The target is a SnoaL-like domain-containing protein.

Target sequence: MTMPAMPAAVMKFFAASQSADADAWADAFAVDGVFHDPIGEPPIVGRPAIREFIASVLPNFRLFLGLTPREAHTVGNSVAVCWSGAAVTTTGTPVNWSGINVYDLDDDGLIHEARAYFNRAIFQAQLDR

Starting binder sequence: SSEELKEQIKEILDEIQEEAKSPKAKKLAKEFEEVYEKYLKSGLDDEEFLEFANQVLERVKQL

Co-folded model of the target and the binder:
């Protein structure tokens, strides 16, 4: 399976997720970047807050495989990516989910805004199993 | 069919074992075996588990 072509910061977003590396993941964002995870929840504003958010989520998993980009389309500084994710909870329950992210990059090529679209209730239900 | 899905999942399990070469990939393959055993005892949907298994295999090939 070949990874789709994506701008460097978006590639870093996905690679960092697959390494379960909160520092690298947050570093894909501009210092004042905004992360909607998912759309409909309060956004996480700023690289430090994004790092803290990611660092707080990862320990809930015994194994975090991260997000795999499946298809990507870039128009100017806007990138849309279809992805799937997989993890194992601390109790050994498999979780998989999927969604679409739309990224807006700044002039330095960093993520200024990331908007994730996935069904949080379906994801949460797997965690509670 | 459920029988076909279970056969596909078993084939993926075997492929994960065969493809796991690096220490990280072998660790992931070992973790997958544990999750597979729980899947066999659980009411987890076969199609859901097939998708999970494919993601593990994909990652094993990358590691």
């Amino acid at each position: 399976m070949t990874m789709p072509a994506m701008p460097a910061a978006v590639m870093k977003f996905f690679a960092a997720s697959q390494s379960a590396d909160a520092d690298a993941w947050a570093d894909a964002f501009a210092v004042d970047g905004v992360f909607h995870d998912p759309i409909g929840e309060p956004p996480i504003v700023g690289r430090p807050a994004i790092r803290e958010f990611i660092a707080s989520v990862l320990p809930n998993f015994r194994l975090f495989l991260g997000l795999t980009p499946r298809e990507a389309h870039t128009v100017g500084n806007s990138v849309a990516v279809c992805w799937s994710g997989a993890a194992v909870t601390t109790t050994g329950t498999p979780v998989n989910w999927s969604g679409i992210n739309v990224y807006d990059l700044d002039d330095d090529g960093l993520i200024h805004e990331a908007r994730a679209y996935f069904n949080r209730a379906i994801f949460q239900a797997q965690l509670d199993r | 069919s459920s029988e076909e899905l279970k056969e596909q999942i078993k084939e993926i399990l075997d492929e994960i074992q065969e493809e796991a070469k690096s220490p990280k990939a072998k660790k992931l393959a070992k973790e997958f075996e544990e999750v597979y055993e729980k899947y066999l005892k659980s009411g987890l949907d076969d199609e859901e588990f097939l998708e999970f298994a494919n993601q593990v295999l994909e990652r094993v090939k990358q590691l």

Every structure and every verdict on binding below comes from computation on predicted models; nothing here has been measured in a laboratory.

What happens if the binder's acidic Glu58, on helix 3, becomes its neutral counterpart in the starting design, which serves as the first parent sequence? The substitution is Glu58→Gln.

Result: with Glu58→Gln the design is less likely to bind, by the model, so the parent sequence stays. Glu58 rests against the target's Met1 and forms a salt bridge with the target's Arg70. Gln58 keeps the contact with Met1 and still reaches Arg70, but only through a hydrogen bond. The likely reason is charge: a neutral amide answers a positive arginine less strongly than a carboxylate does.

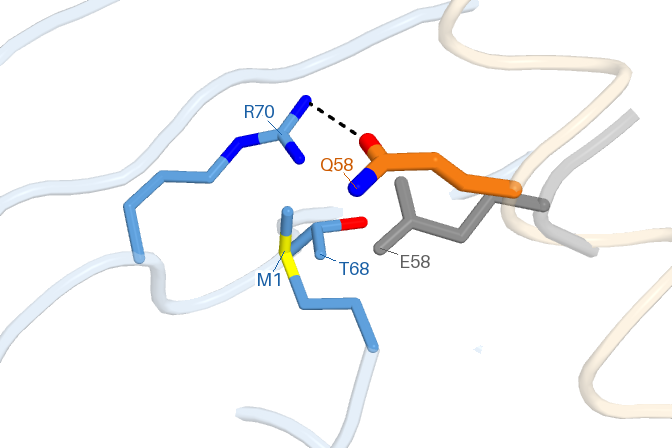
Glu58→Gln on the binder, with the old side chain in gray, the new one in orange and the target's Met1, Thr68 and Arg70 in blue. Here and below, any dashes link polar atoms that lie close in one sampled model; the description keeps to bonds found in a majority of the models.

One turn earlier on helix 3 sits the binder's Gln55. How does the unchanged parent sequence take a proline there, Gln55→Pro?

Result: Gln55→Pro makes binding far less likely, by the model, and is dropped. The Gln55 side chain hydrogen-bonds to the backbone of the target's Gly85 and lies against Ala86. Pro55 keeps only the Ala86 contact. Elsewhere, the binder's Glu31 loses its salt bridge with the target's Arg62, and Arg59 exchanges a hydrogen bond to Thr68 for one to the backbone of Gln18. Proline also fits poorly inside a helix, which probably adds to the harm.

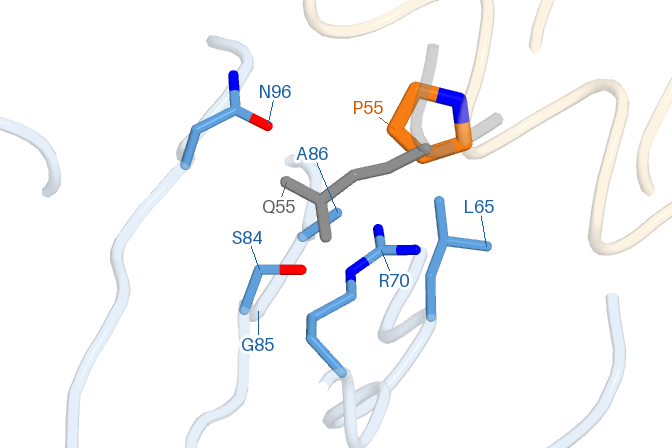
Gln55→Pro on the binder, near the target's Leu65, Arg70, Ser84, Gly85, Ala86 and Asn96.

Would a greasy side chain of similar length do at the same place? This step tries Gln55→Leu in the same parent sequence.

Result: the model again calls binding far less likely, and Gln55→Leu is not kept. Leu55 still touches the target's Ala86, but the hydrogen bond to the backbone of Gly85 is gone. Glu31 of the binder gains a contact with the target's Leu63. A plausible reading is that leucine, having no polar group in its side chain, cannot replace what glutamine offers Gly85.

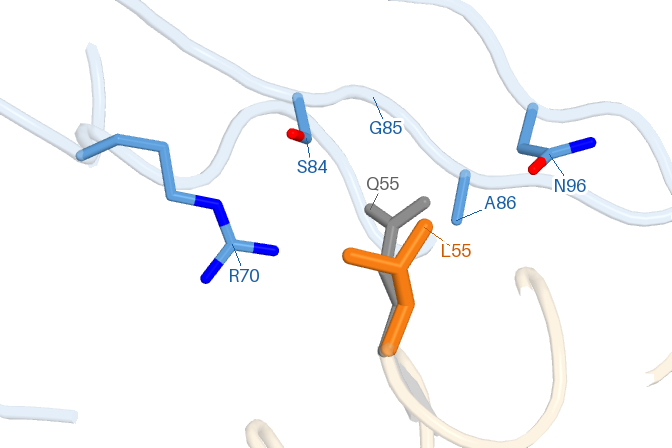
Gln55→Leu on the binder, near the target's Arg70, Ser84, Gly85, Ala86 and Asn96.

And a shorter, charged side chain? The substitution is Gln55→Asp, still in the starting design.

Result: Gln55→Asp is far less likely to bind than the parent sequence, by the model, which therefore remains. Asp55 stays against the target's Ala86 and gains a salt bridge with Arg70, yet gives up the hydrogen bond to Gly85's backbone. The new charge pair evidently does not compensate in the prediction, perhaps because the binder's Glu58 already pairs with Arg70.

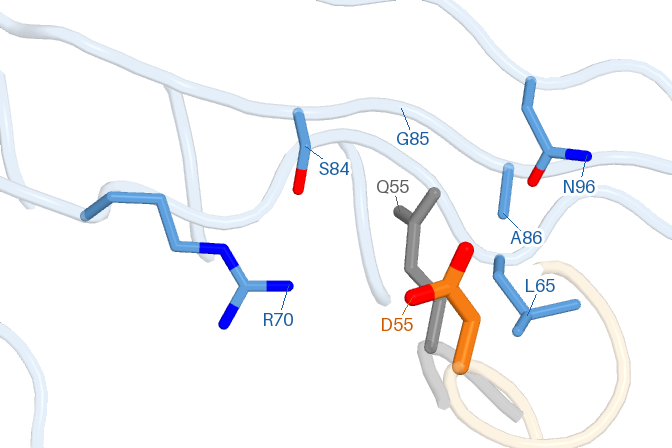
Gln55→Asp on the binder, near the target's Leu65, Arg70, Ser84, Gly85, Ala86 and Asn96.

Helix 2 of the binder carries Lys38. What does reversing its charge do to the parent sequence, by Lys38→Glu?

Result: binding becomes more likely, by the model, and Lys38→Glu is carried forward into a new parent sequence. Lys38 hydrogen-bonds to the backbone of the target's Thr91 and lies against Gly92; Glu38 instead forms a salt bridge with the target's Arg62. Around it, the binder's Glu31 leaves Arg62 for Leu63, Asp45 gains a salt bridge with Arg129, and Glu48 comes to rest on Pro94, while Val35 and Leu44 leave that proline. The gain probably owes something to placing a negative charge, rather than a positive one, near Arg62.

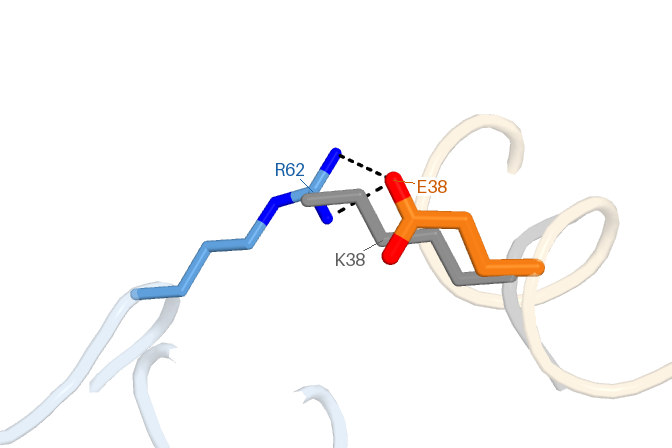
Lys38→Glu on the binder, with the old binder laid onto the new pose, beside the target's Arg62.

With Glu38 in place, can three positions on helix 3 change together? This step combines Glu51→Arg, Phe52→Leu and Arg59→Lys.

Result: the trio is far less likely to bind, by the model, and the parent sequence stands. Phe52 spans the target's Leu63, Leu65, Ala86, Ala87 and Val88, whereas Leu52 meets only Val88 and Pro94. Arg51 makes just a glancing contact with Asn96, where Glu51 sits firmly. Lys59 keeps a hold on Leu65 but loses the hydrogen bond to Thr68. The smaller, non-aromatic Leu52 may account for some of the loss, but the three effects cannot be separated.

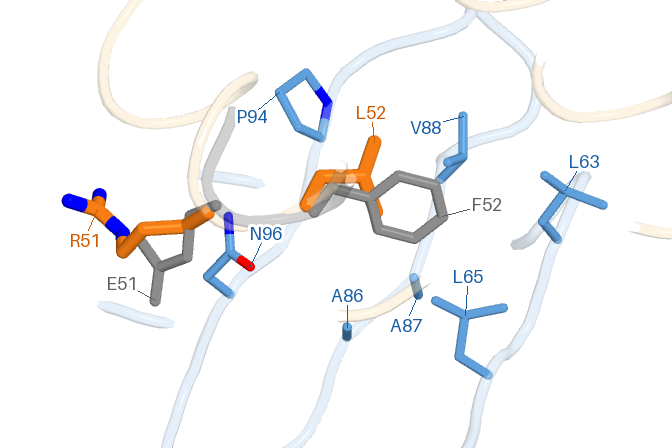
Phe52→Leu and Glu51→Arg on the binder, near the target's Leu63, Leu65, Ala86, Ala87, Val88, Pro94 and Asn96.

What of another helix 3 trio in that parent sequence: Phe49→Gln, Glu51→Lys and Glu58→Asp?

Result: together they make binding less likely, by the model, and none is retained. Most direct contacts survive: Gln49 still touches the target's Pro94, Lys51 still touches Asn96, and Asp58 still forms a salt bridge with Arg70. Gln55 of the binder even regains its hydrogen bond to Gly85's backbone, though Val56 loses Leu65. Exchanging aromatic Phe49 for a polar side chain against Pro94 could be part of the cost, but nothing here isolates it.

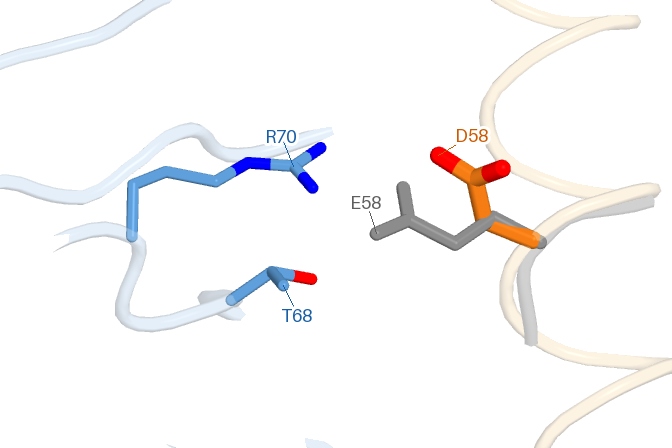
Glu58→Asp on the binder, near the target's Thr68 and Arg70.

Can a residue away from the interface matter? Tyr39, on helix 2 of the binder, loses only its hydroxyl group in Tyr39→Phe.

Result: by the model, the Tyr39→Phe design is less likely to bind than the parent sequence, which is kept. Neither Tyr39 nor Phe39 has a lasting contact with the target. The one listed change is remote: the binder's Asp45 loses its salt bridge with the target's Arg129. The contacts do not show how residue 39 would cause that.

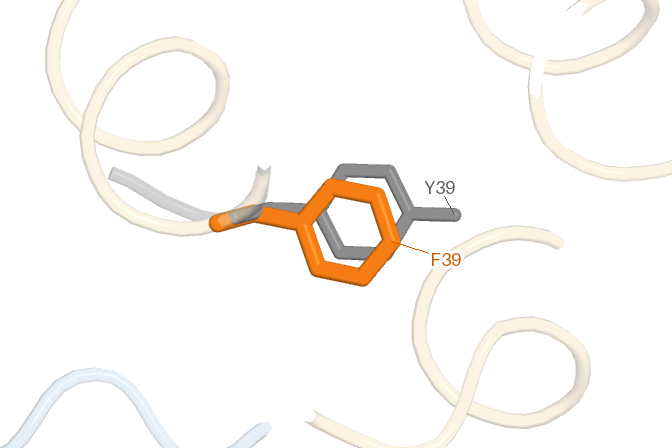
Tyr39→Phe on the binder, with no target residue close enough to be drawn.

How much does the length of an acidic side chain count near the start of helix 3? The substitution is Glu48→Asp.

Result: hardly at all; binding is about as likely as before, by the model, and the parent sequence is retained. Asp48 preserves the salt bridge with the target's Arg129, the contact with Pro94 and the hydrogen bond from residue 48's own backbone to Asn96. It gives up only some packing against Arg129, while the binder's Val35 gains Leu63. Keeping the negative charge is probably what makes the two acids interchangeable here.

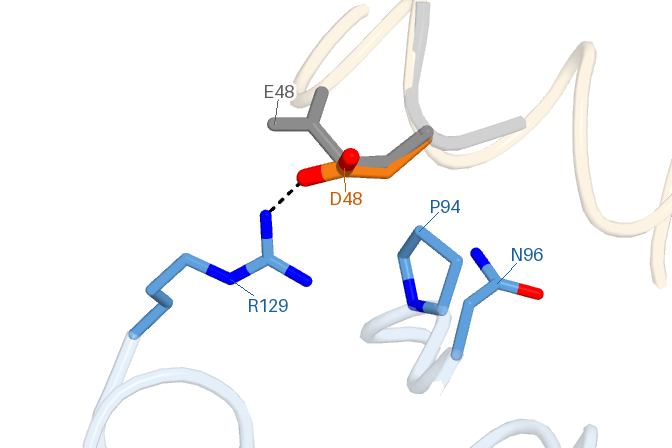
Glu48→Asp on the binder, near the target's Pro94, Asn96 and Arg129.

Does the binder's Glu51, farther along helix 3, need its charge? This step makes Glu51→Gln alone.

Result: the model sees no real difference in the likelihood of binding, so Glu51→Gln is not carried forward. Glu51 rests against the target's Asn96; Gln51 does the same and adds a hydrogen bond to it. Since Asn96 is neutral, it probably places little demand on a full charge at this position.

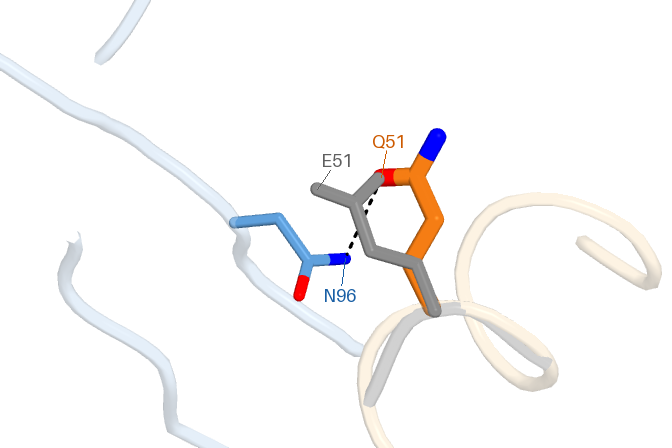
Glu51→Gln on the binder, beside the target's Asn96.

Could a slightly larger aliphatic side chain serve better on helix 2? Here the parent sequence receives Val35→Ile.

Result: it comes out level with the parent sequence in predicted binding, and Val35 remains. Ile35 keeps the target's Val88 and exchanges Arg62 for Leu63. Nearby, the binder's Leu44 and Phe52 gain Pro94 and Gln55 regains Gly85's backbone, but Glu31 loses Leu63, Asp45 loses Arg129 and Glu48 loses Pro94. Both side chains are greasy, which suits Val88, and the gains and losses may roughly cancel.

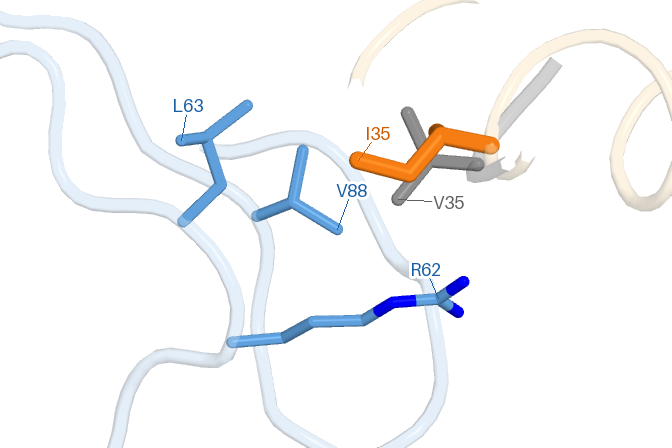
Val35→Ile on the binder, near the target's Arg62, Leu63 and Val88.

At the start of helix 2, the binder's Leu28 is also greasy. What does an aromatic ring do there, in Leu28→Phe?

Result: Leu28→Phe is far less likely to bind, by the model, and the parent sequence continues. Phe28 touches the same target residues as Leu28, namely Leu63 and Leu65. Other contacts shift: Asp45 loses Arg129, Glu48 loses Pro94 and Val56 loses Leu65, while Leu44 and Phe52 gain Pro94. The bulkier ring may displace its surroundings, though the contacts do not prove it.

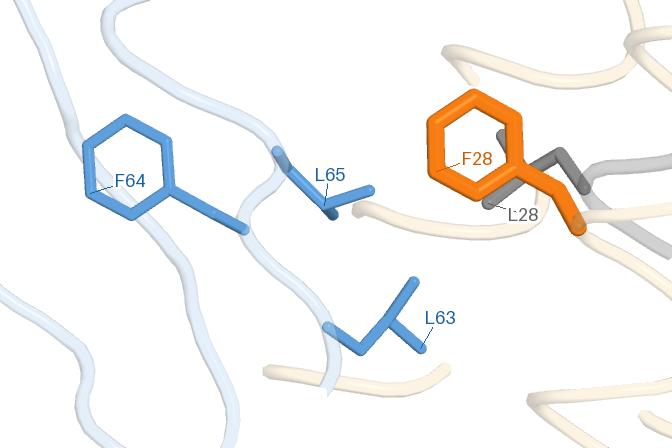
Leu28→Phe on the binder, near the target's Leu63, Phe64 and Leu65.

Does the neutral version of residue 58 fare differently now that Glu38 is present? Glu58→Gln is tried again, in the current parent sequence.

Result: no, it is once more less likely to bind, by the model, and Glu58 stays. The salt bridge with the target's Arg70 again gives way to a hydrogen bond. The binder's Gln55 regains its hydrogen bond to Gly85's backbone, but the prediction does not improve for it. Loss of the negative charge facing Arg70 remains the simplest explanation.

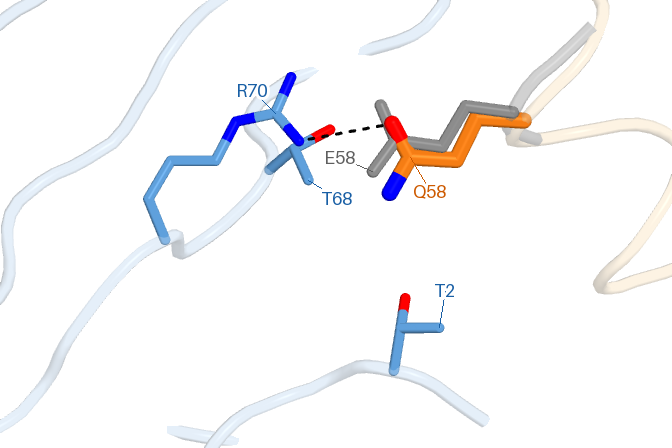
Glu58→Gln on the binder in the newer parent sequence, near the target's Thr2, Thr68 and Arg70.

What if positive charge returns to position 38 while two other charges change? The combination is Leu5→Lys on helix 1, with Lys27→Glu and Glu38→Arg on helix 2.

Result: this design is far less likely to bind, by the model, and the parent sequence is unchanged. Positions 5 and 27 have no lasting contact with the target before or after. Arg38 abandons the salt bridge with the target's Arg62 for Thr91's backbone and Gly92, much as Lys38 did. Glu31 takes up Arg62 again and Val35 gains Pro94, but Asp45 loses Arg129, Glu48 loses Pro94 and Glu51 loses Asn96. Like charges at Arg38 and Arg62 may contribute, although the step does not isolate them.

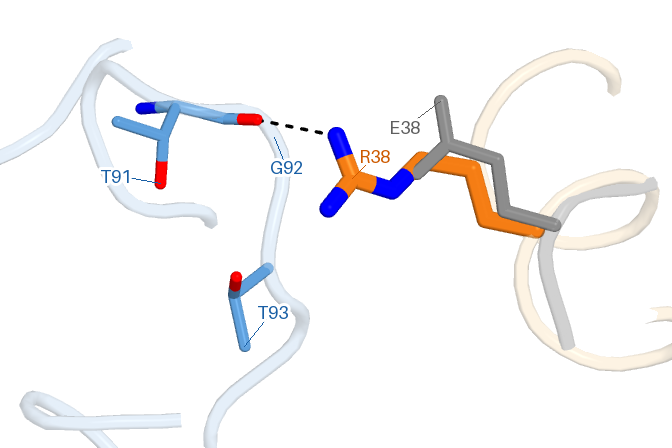
Glu38→Arg on the binder, with the old binder laid onto the new pose, near the target's Thr91, Gly92 and Thr93.

How does the parent sequence respond to Leu28→Val on helix 2 together with Glu58→Tyr and Arg59→Lys on helix 3?

Result: binding is far less likely, by the model, and all three are set aside. Val28 keeps the target's Leu63 but not Leu65. Tyr58 touches Met1 and Thr68 in place of the salt bridge with Arg70. Lys59 retains Leu65 and hydrogen-bonds to Gln18's backbone, losing the bonds to Leu65's backbone and Thr68. The salt bridges of Glu38 with Arg62 and Asp45 with Arg129 disappear too, while Glu31 regains Arg62. Tyrosine cannot supply the negative charge of Glu58, one probable cost among several.

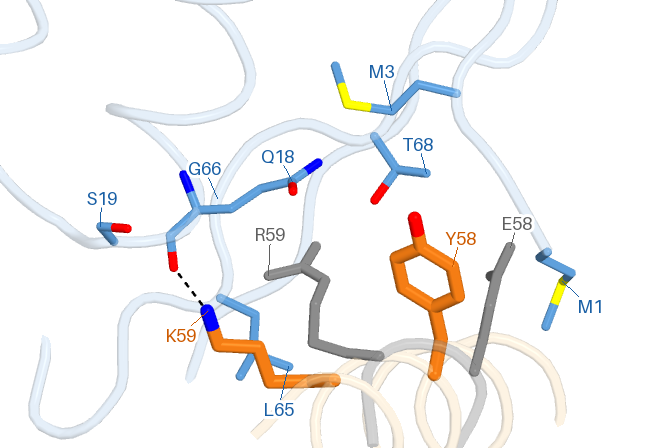
Arg59→Lys and Glu58→Tyr on the binder, near the target's Met1, Met3, Gln18, Ser19, Leu65, Gly66 and Thr68.

Finally, can the parent sequence shed two negative charges and a long polar side chain at once? The substitutions are Glu31→Gln on helix 2, Asp45→Asn in the loop and Gln55→Ala on helix 3.

Result: the combination is more likely to bind, by the model, and becomes the new parent sequence. Gln31 still rests on the target's Leu63, and Asn45 still touches Pro94 but loses the salt bridge with Arg129. Ala55 only grazes Leu65 and Ala86, where Gln55 lay against Ala86. These contacts do not explain the gain, and no single substitution can claim it.

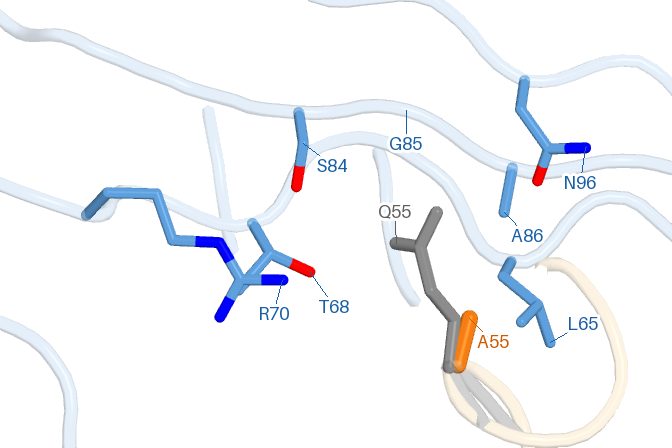
Gln55→Ala on the binder, near the target's Leu65, Thr68, Arg70, Ser84, Gly85, Ala86 and Asn96.

That last design is the overall best, and the model rates it far more likely to bind than the start. It differs by Glu31→Gln, Lys38→Glu, Asp45→Asn and Gln55→Ala.

Final binder sequence: SSEELKEQIKEILDEIQEEAKSPKAKKLAKQFEEVYEEYLKSGLNDEEFLEFANAVLERVKQL

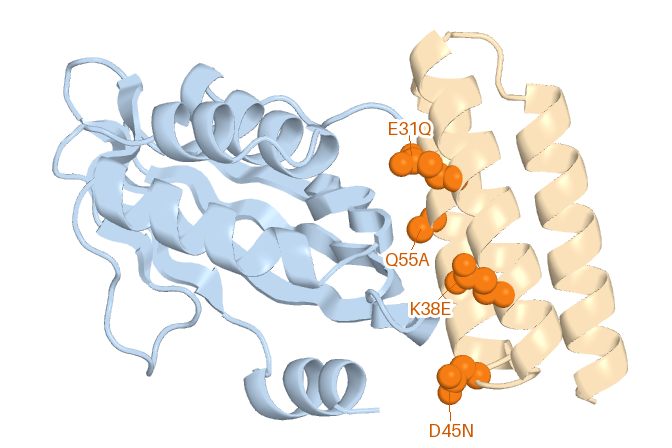
The whole final complex, with the target in pale blue, the binder in pale orange and the side chains that differ from the start as orange spheres.

What, then, does this target want from a binder? The predictions favor negative charge facing its arginines: Glu38 toward Arg62, Glu58 toward Arg70, and Glu or Asp at 48 toward Arg129. Neutral Gln58 is disfavored in both backgrounds tried, and positive charge at 38 looks unfavorable, though Arg38 was tested only in company.

They also favor greasy side chains against the target's strands. Leu28 suits Leu63 and Leu65 better than Phe does, while Val and Ile serve equally at 35. Phe52 covers a broad greasy patch, and Phe49 meets Pro94; replacing either coincides with a poorer prediction, but only within combinations. The same doubt applies to Arg59, whose reach to Gln18, Leu65 and Thr68 seems worth keeping over Lys.

Position 51 accepts Glu or Gln beside Asn96. Position 55 depends on its setting: Pro, Leu and Asp are poor choices in the starting design, whereas Ala belongs to the final, favorable combination. Gln31 and Asn45 share that uncertain credit. Tyr39 is best left alone, even though its contacts do not say why.